Interviewer: What is the target, and where does the binder sit?

Designer: It is a DUF2489 domain-containing protein from Burkholderiales. The binder, an antibody Fv, covers a patch of helices and loops that mixes hydrophobic and acidic side chains. All structures and outcomes here are computed predictions, untested by experiment.

Interviewer: The target sequence is: MKKHTTHWEYVRSVRQQVVSTAQAMLDGRLSFLIGSRQLAGLRHETDITDDDADFLIFVAIDSETDAFPLGSVREHWDQRALAKLEPKIKEAEFWASTVGADACRSLIARFAE

The starting antibody, numbered sequentially along each chain, is: VH: QVQLVQSGAEVKKPGSSVKVSCKASGGTSSYVEISWVRQAPGQGLEWMGWIILKLNIKNYAQKFQGRVIITADESSNTAYMELNSLKSEDTAVYYCAKTPSRFLRRRRSGSDEPEEIWGQGTMVTVSS VL: DIVLTQTPLSLPVSLGDQASISCRSSQSLLDSDGNNYLHWYLQKPGQSPKLLIYKASNRASGVPDRFSGSGSGTDFTLKISRVEAEDLGVYFCSQSLFFSYYTFGAGTKLELK

Modelled complex:
């Protein structure tokens, strides 16, 4: 694992991770549900206010969708129960992409170096 | 103490629209999440949609998609619900409510459970 | 959608009786955070609904301890240990598990015999 030599090098690396995550979401390479959860978690490490409007969009998306099983956690769910949720997960994915796309573009522009 | 105060009762003709206001007072956070719920006479409660006021993030129940418009005036902490193409079946009491929300929990790493507060209700009667 | 089925729809009581109201969900309301997103409300005649119990078993502020909620997953119960006149009205269960939409049970009218 790569170590950072200064606080600002760490912040810069996290901001780059935000940019790559947001770009992956826009490109369809990363789910907006998974990506929103990641962006909400990274916000505390970017040396930015807790009330940042762009990050708060992803906090809201994550909050509204955090009950859905995503990624490896799906392996621990009953598969019939999971199948009942899939239409709702797809609906939530579309909603999240509609709500979050502009904030993705804003974060990319703000953190590009 | 947060309060939700709604606009007064309305009588409407079929085919018209109604716009109900819900003002949040009491100096709370501008990130208030407001749900709209209706109750036809003698019937249960029916969720219509919600909005996060300052972020203008909203979603609607599928039944009302295309007929309901939920908006906010950030400067006055007021949410609005407009229901179009009214029918007699839309006769109901319309409530706004600040309900338990996952958003407030995550926004501040918060330890507080948000209080749930309901507006007083707005009777909308649709008759010819 | 998640369907909530309340029983009974009408519950005649005498003051001082114990009352029990059931709410059954068409799918589990237990989230990975360990909470059941099932809530109970009382609506007195001419009033807005009021929250009594949130997340299955937690009493809202100012709610007397004669009210208790229990259950997990799909089966939930609201109990009133000794009914008082102020407890009369219609009791609703609701859920808020996914996507912040609420569904409600049909209600149980608690009324004097």
């Amino acid at each position: 694992m790569k170590k950072h030599t200064t606080h600002w090098e760490y912040v810069r690396s996290v901001r780059q991770q935000v940019v790559s995550t947001a770009q992956a979401m826009l490109d369809g390479r990363l789910s907006f549900l998974i990506g929103s959860r990641q962006l909400a978690g990274l916000r505390h490490e970017t040396d930015i206010t807790d009330d940042d409007a762009d990050f708060l969009i992803f906090v809201a998306i994550d909050s509204e969708t955090d009950a859905f099983p995503l990624g490896s956690v799906r392996e621990h769910w009953d598969q019939r129960a999971l199948a009942k949720l899939e239409p709702k997960i797809k609906e939530a994915e579309f909603w999240a992409s509609t709500v979050g796309a502009d904030a993705c573009r804003s974060l990319i522009a703000r953190f590009a170096e | 103490q947060v309060q939700l105060v709604q606009s007064g009762a309305e009588v409407k003709k079929p085919g018209s629209s109604v716009k109900v206001s819900c003002k949040a007072s009491g100096g709370t956070s501008s990130y208030v999440e407001i749900s709209w719920v209706r109750q036809a006479p003698g019937q249960g409660l029916e969720w219509m949609g919600w909005i996060i006021l300052k972020l203008n993030i909203k979603n609607y129940a599928q039944k009302f998609q295309g007929r309901v418009i939920i908006t906010a005036d950030e400067s006055s902490n007021t949410a609005y619900m407009e229901l179009n193409s009214l029918k007699s079946e839309d006769t109901a009491v319309y409530y706004c409510a600040k309900t338990p929300s996952r958003f407030l929990r995550r926004r501040r790493s918060g330890s507080d459970e948000p209080e749930e507060i309901w507006g007083q209700g707005t009777m909308v009667t649709v008759s010819s | 959608d998640i369907v909530l089925t309340q029983t009974p729809l009408s519950l005649p009581v005498s003051l001082g009786d114990q009352a029990s109201i059931s709410c059954r969900s068409s799918q589990s309301l237990l989230d990975s955070d360990g909470n059941n997103y099932l809530h109970w409300y009382l609506q007195k005649p001419g009033q807005s609904p009021k929250l009594l119990i949130y997340k299955a078993s937690n009493r809202a502020s100012g709610v007397p301890d004669r009210f208790s909620g229990s259950g997990s997953g799909t089966d939930f119960t609201l109990k009133i240990s000794r009914v008082e006149a102020e407890d009369l009205g219609v009791y609703f269960c609701s859920q808020s598990l996914f996507f912040s939409y609420y569904t409600f049970g049909a209600g149980t009218k608690l009324e004097l015999k």

With that as the reference, how does heavy N59Q fare?

Designer: It is predicted to be tolerated, with no real gain, so the reference stays. Heavy N59, in CDR-H2, rests against target W95, whereas the longer glutamine only grazes target W95 and E64. Heavy F103 picks up target L56, which may offset the looser fit.

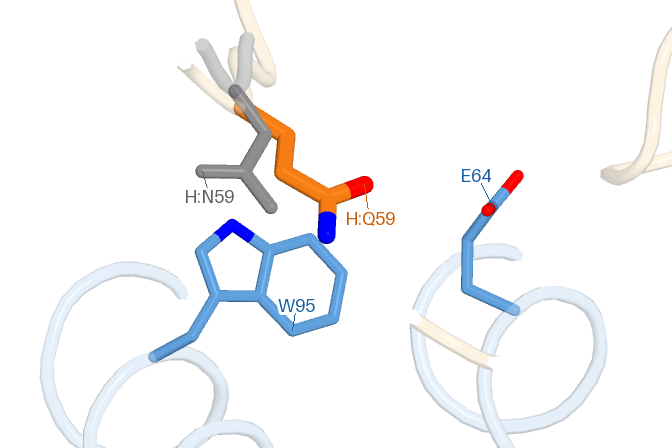
Heavy N59Q near target E64 and W95, with the old side chain gray, the new one orange and target residues blue. Throughout, dashed lines are the polar contacts of just the one model drawn; a bond that most other predictions lack is treated as absent in the text.

Interviewer: What about heavy L55Y + light F99W?

Designer: That mutant ranks far worse. In the reference, heavy L55 lies against target L56 and I57, while light F99, in CDR-L3, meets target E91, A92 and W95 and shares a backbone hydrogen bond with target E64. The larger rings may not fit, but the mutant cannot be placed reliably, and neither substitution can be singled out here.

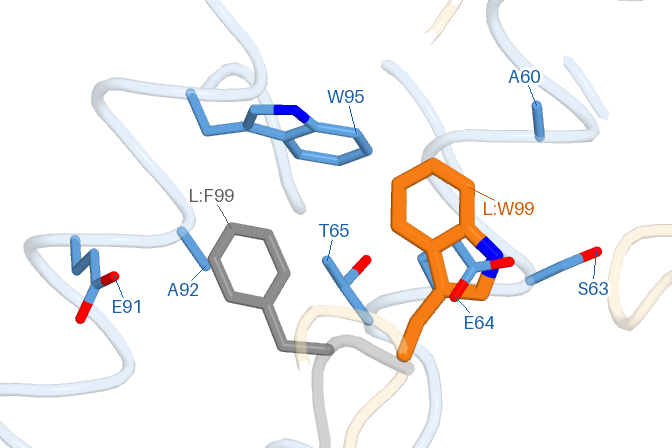
Light F99W laid onto the reference pose, among target residues including E64, E91, A92 and W95.

Interviewer: And light D31Q?

Designer: It ranks about level and is not kept. Light D31, in CDR-L1, sits near the like charge of target D66. Glutamine hydrogen-bonds to that aspartate and touches target A67. The contacts do not explain why this friendlier chemistry earns nothing.

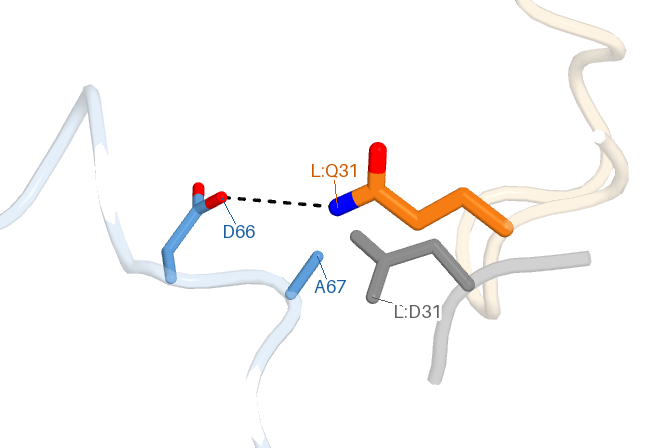
Light D31Q beside target D66 and A67.

Interviewer: What does heavy L55W do?

Designer: It is predicted to be severely damaging. No dependable pose emerges, so the new contacts are unknown. Leucine's place against target L56 and I57 may be too tight for a big ring, which would also fit the earlier mutant carrying tyrosine here.

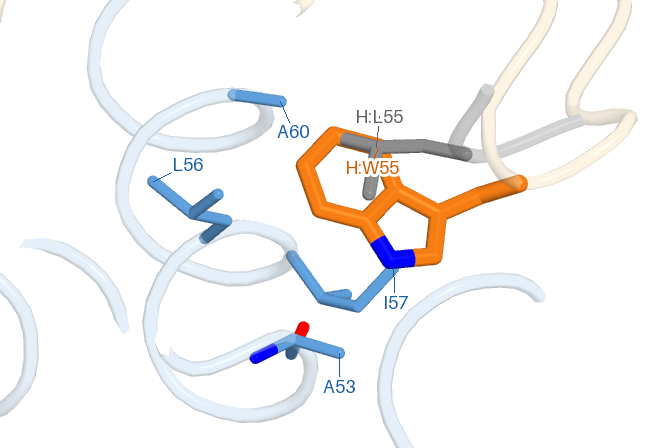
Heavy L55W laid onto the reference pose, with target A53, L56, I57 and A60.

Interviewer: How about heavy S29L + heavy K58T?

Designer: The pair comes out ahead in the prediction and becomes the reference. Heavy position 29, in CDR-H1, has no lasting target contact either way, and heavy position 58 keeps its backbone hydrogen bond to target W95. Elsewhere, heavy F103 gains target L56, and heavy R105 loses its salt bridge to target D66. These shifts give no clear explanation, and neither substitution earns the credit alone.

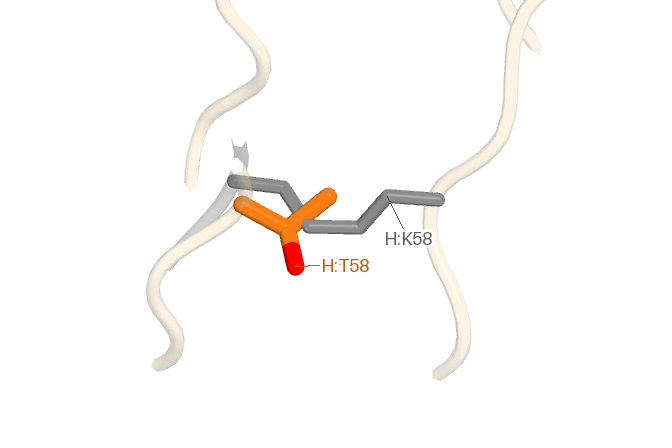
Heavy K58T, with no target residue close enough to be drawn.

Interviewer: What happens with light F98R?

Designer: It is predicted to diminish binding sharply. This CDR-L3 phenylalanine nestles against target A67, F68 and L85. Arginine keeps A67, reaches target E64 and forms a salt bridge with target D66, but abandons F68 and L85. Light D1 also loses its salt bridge to target K88. A new charge pair apparently cannot replace that hydrophobic packing.

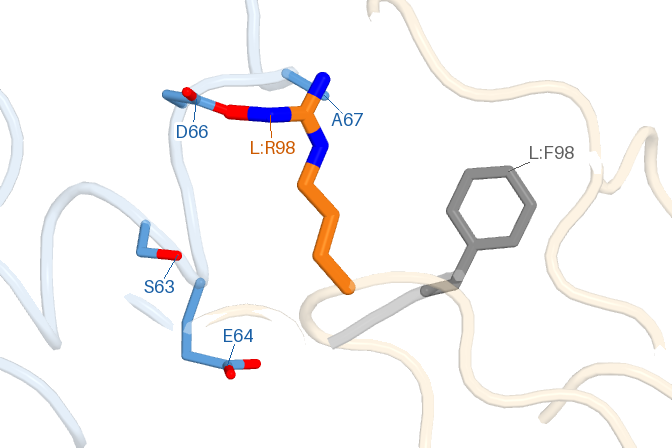
Light F98R, with the old binder laid onto the new pose, near target S63, E64, D66 and A67.

Interviewer: And heavy E33K?

Designer: This substitution is predicted to boost binding, and it joins the reference. The CDR-H1 glutamate sits close to target E64, negative against negative. Lysine turns that likely repulsion into a salt bridge, which plausibly explains the gain. Heavy I52 also settles against target E64.

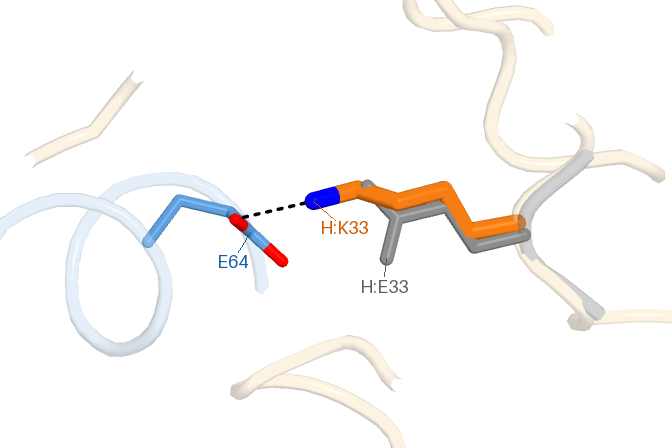
Heavy E33K beside target E64.

Interviewer: Where does heavy Y31S + heavy F103I land?

Designer: Behind the reference in the prediction. Heavy Y31 leans on target L56, a contact the small serine gives up. In CDR-H3, heavy F103 spans target L56, V59 and A60, while isoleucine holds only V59. Thinner coverage of this hydrophobic helix face is the likely cost, though each substitution's share is unknown.

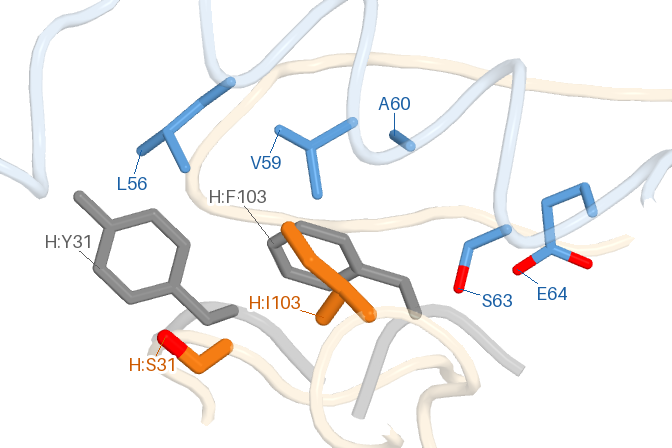
Heavy Y31S + heavy F103I, with target L56, V59, A60, S63 and E64.

Interviewer: What about heavy F103Y + light S100R?

Designer: It ranks far worse. Light S100 has no persistent contact in the reference, and arginine there gains a salt bridge to target E91. The tyrosine, however, keeps target V59 while losing L56 and A60. That lost packing may matter, but the arginine could carry its own cost.

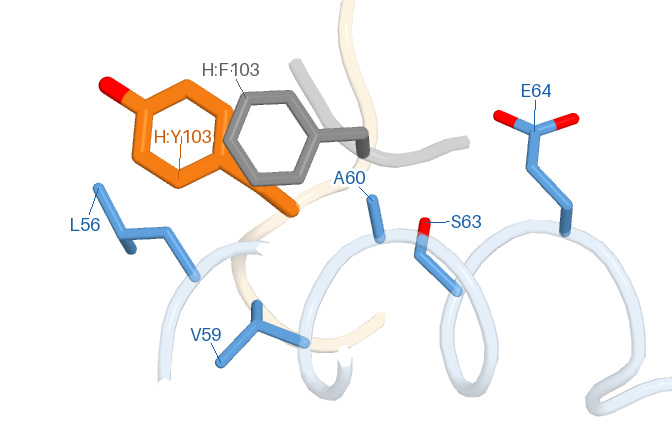
Heavy F103Y, with target L56, V59, A60, S63 and E64.

Interviewer: How does light F98Y compare?

Designer: It comes out about even in the prediction, so phenylalanine stays. Tyrosine covers the same target A67, F68 and L85. Set beside the arginine result, this suggests that the ring matters and an added hydroxyl can be accommodated.

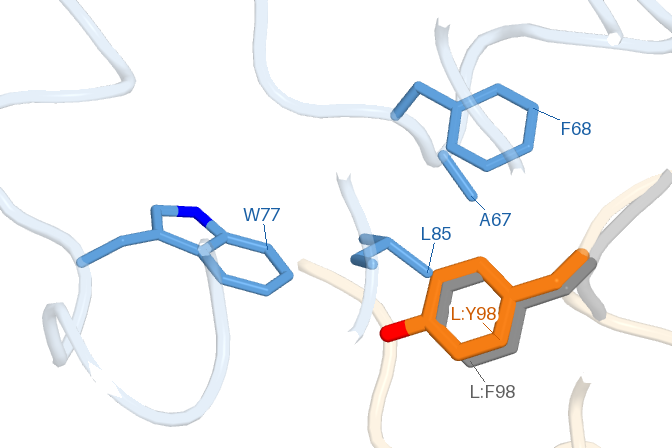
Light F98Y among target A67, F68, W77 and L85.

Interviewer: And heavy R107I?

Designer: It is predicted to be advantageous and is carried forward. This CDR-H3 arginine pairs with target D51 in the starting design, but has no stable partner in the current reference. Isoleucine just brushes target L56 and V59, while light F99 gains packing against target E64 and heavy W50 loses it. Removing an idle charge beside a hydrophobic patch may help, though such faint contact leaves the reason uncertain.

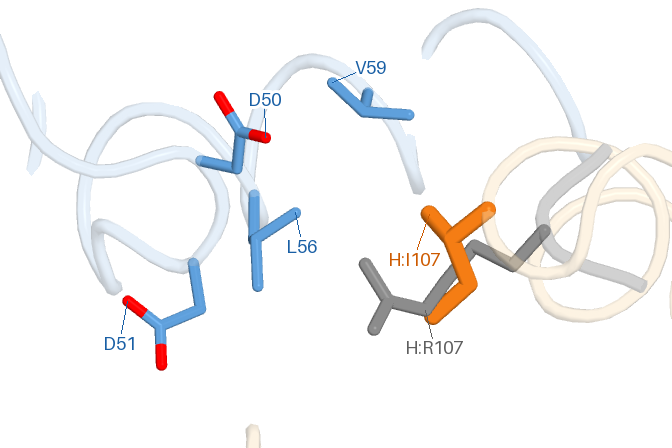
Heavy R107I near target D50, D51, L56 and V59.

Interviewer: What does heavy F103Y do by itself?

Designer: It ranks worse. In this reference, phenylalanine touches target L56, V59, A60 and E64, and its backbone hydrogen-bonds to target S63 and E64. Tyrosine retains only V59 and A60, so its hydroxyl seems to unsettle the ring's fit. It probably contributes to the earlier loss alongside light S100R, although the references differ.

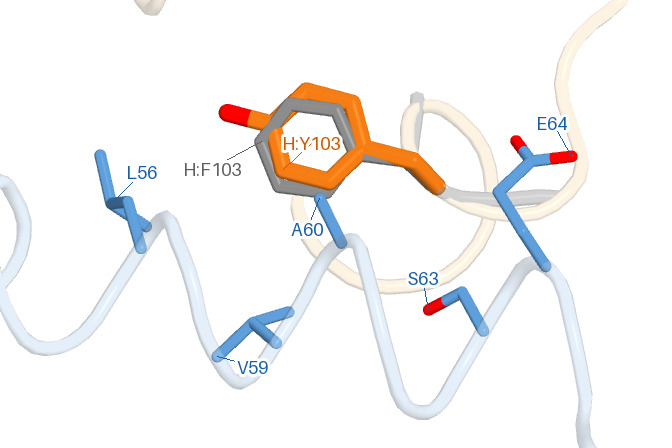
Heavy F103Y beside target L56, V59, A60, S63 and E64.

Interviewer: How about light D31L?

Designer: The prediction is essentially unchanged, and so is the reference. Leucine removes the like charge and lies against target D66 and A67, while CDR-H3 trades some contacts around target S63 and E64. Together with the glutamine result, this suggests that the repulsion at light D31 costs little.

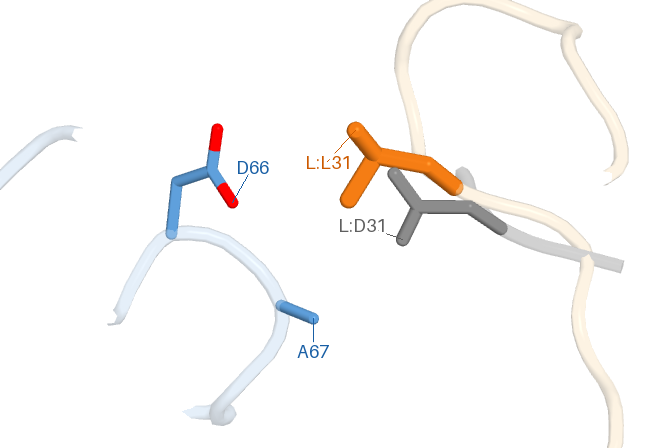
Light D31L beside target D66 and A67.

Interviewer: What happens with heavy I52W?

Designer: It falls far behind in the prediction. This CDR-H2 isoleucine touches target E64, and tryptophan adds target A60. Yet heavy R102 loses its packing against target S63 and D66 and its backbone hydrogen bond to E64. The bulky ring may win its own contact by displacing CDR-H3.

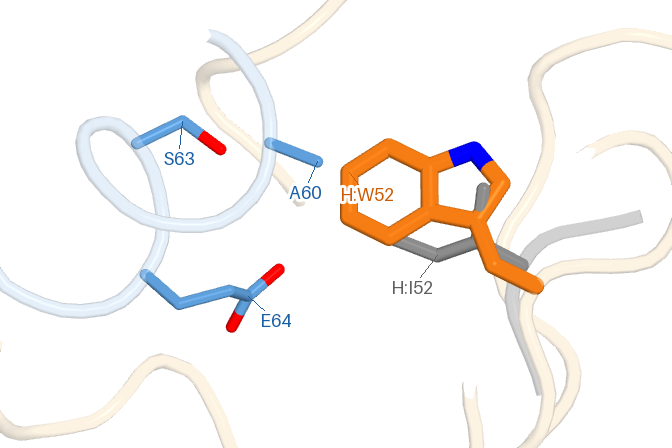
Heavy I52W with target A60, S63 and E64.

Interviewer: And heavy K33H + heavy N59W?

Designer: The pair is predicted to be damaging. Histidine offers target E64 a hydrogen bond in place of lysine's salt bridge, and tryptophan meets target W95 as asparagine does. Heavy L55 also slips off target I57. Weaker charge pairing or extra bulk could be responsible, and this mutant cannot separate them.

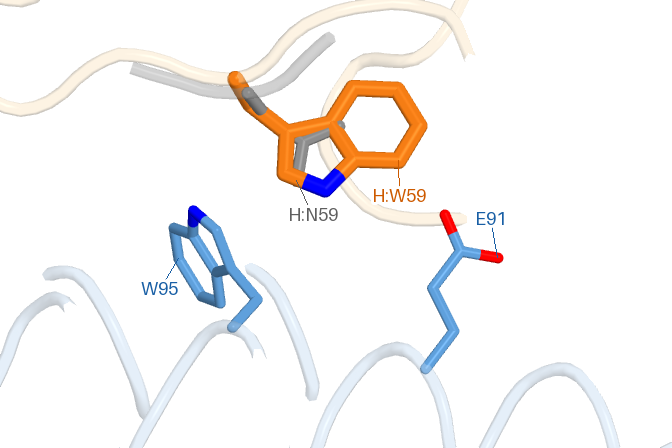
Heavy N59W near target E91 and W95.

Interviewer: Which design ranks best overall?

Designer: The one carrying heavy S29L + heavy E33K + heavy K58T + heavy R107I, with the light chain unchanged. It ranks far better than the start, and its interface is predicted with confidence.

Its sequence is: VH: QVQLVQSGAEVKKPGSSVKVSCKASGGTLSYVKISWVRQAPGQGLEWMGWIILKLNITNYAQKFQGRVIITADESSNTAYMELNSLKSEDTAVYYCAKTPSRFLRRIRSGSDEPEEIWGQGTMVTVSS VL: DIVLTQTPLSLPVSLGDQASISCRSSQSLLDSDGNNYLHWYLQKPGQSPKLLIYKASNRASGVPDRFSGSGSGTDFTLKISRVEAEDLGVYFCSQSLFFSYYTFGAGTKLELK

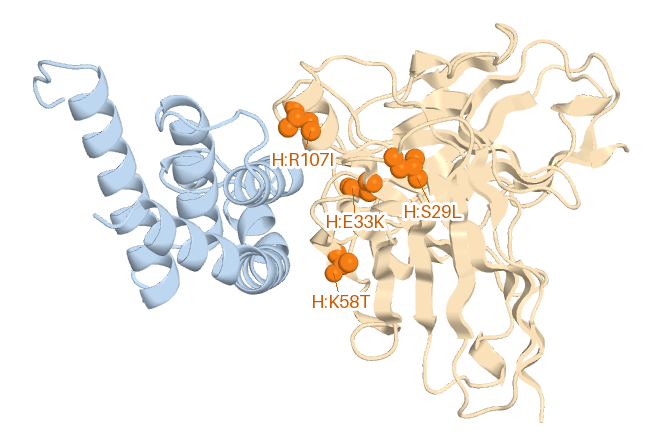
The whole final complex, with the target pale blue, the binder pale orange and the side chains that differ from the start as orange spheres.

Interviewer: So what does this target want from a binder?

Designer: The predictions favor closely fitted hydrophobic side chains, with positive charges facing the target's acids. Phenylalanine at heavy 103 covers target L56, V59 and A60, supported by heavy Y31 and leucine at heavy 55. Heavy W50, I57 and N59 and light F99 gather around target W95. Light 98 suits phenylalanine or tyrosine against target A67, F68 and L85.

For charge, they favor lysine at heavy 33, opposite target E64. The best design also pairs heavy R102 with target D66, heavy R106 with target D62, and light D1 with target K88, though no substitution probes those positions. Heavy 107 does better as isoleucine than as an unpaired arginine, and light 31 accepts acidic, polar or hydrophobic side chains.

The predictions argue against tryptophan at heavy 52 or 55, a hydroxyl on the heavy 103 ring, and trading the aromatic packing at light 98 for a salt bridge.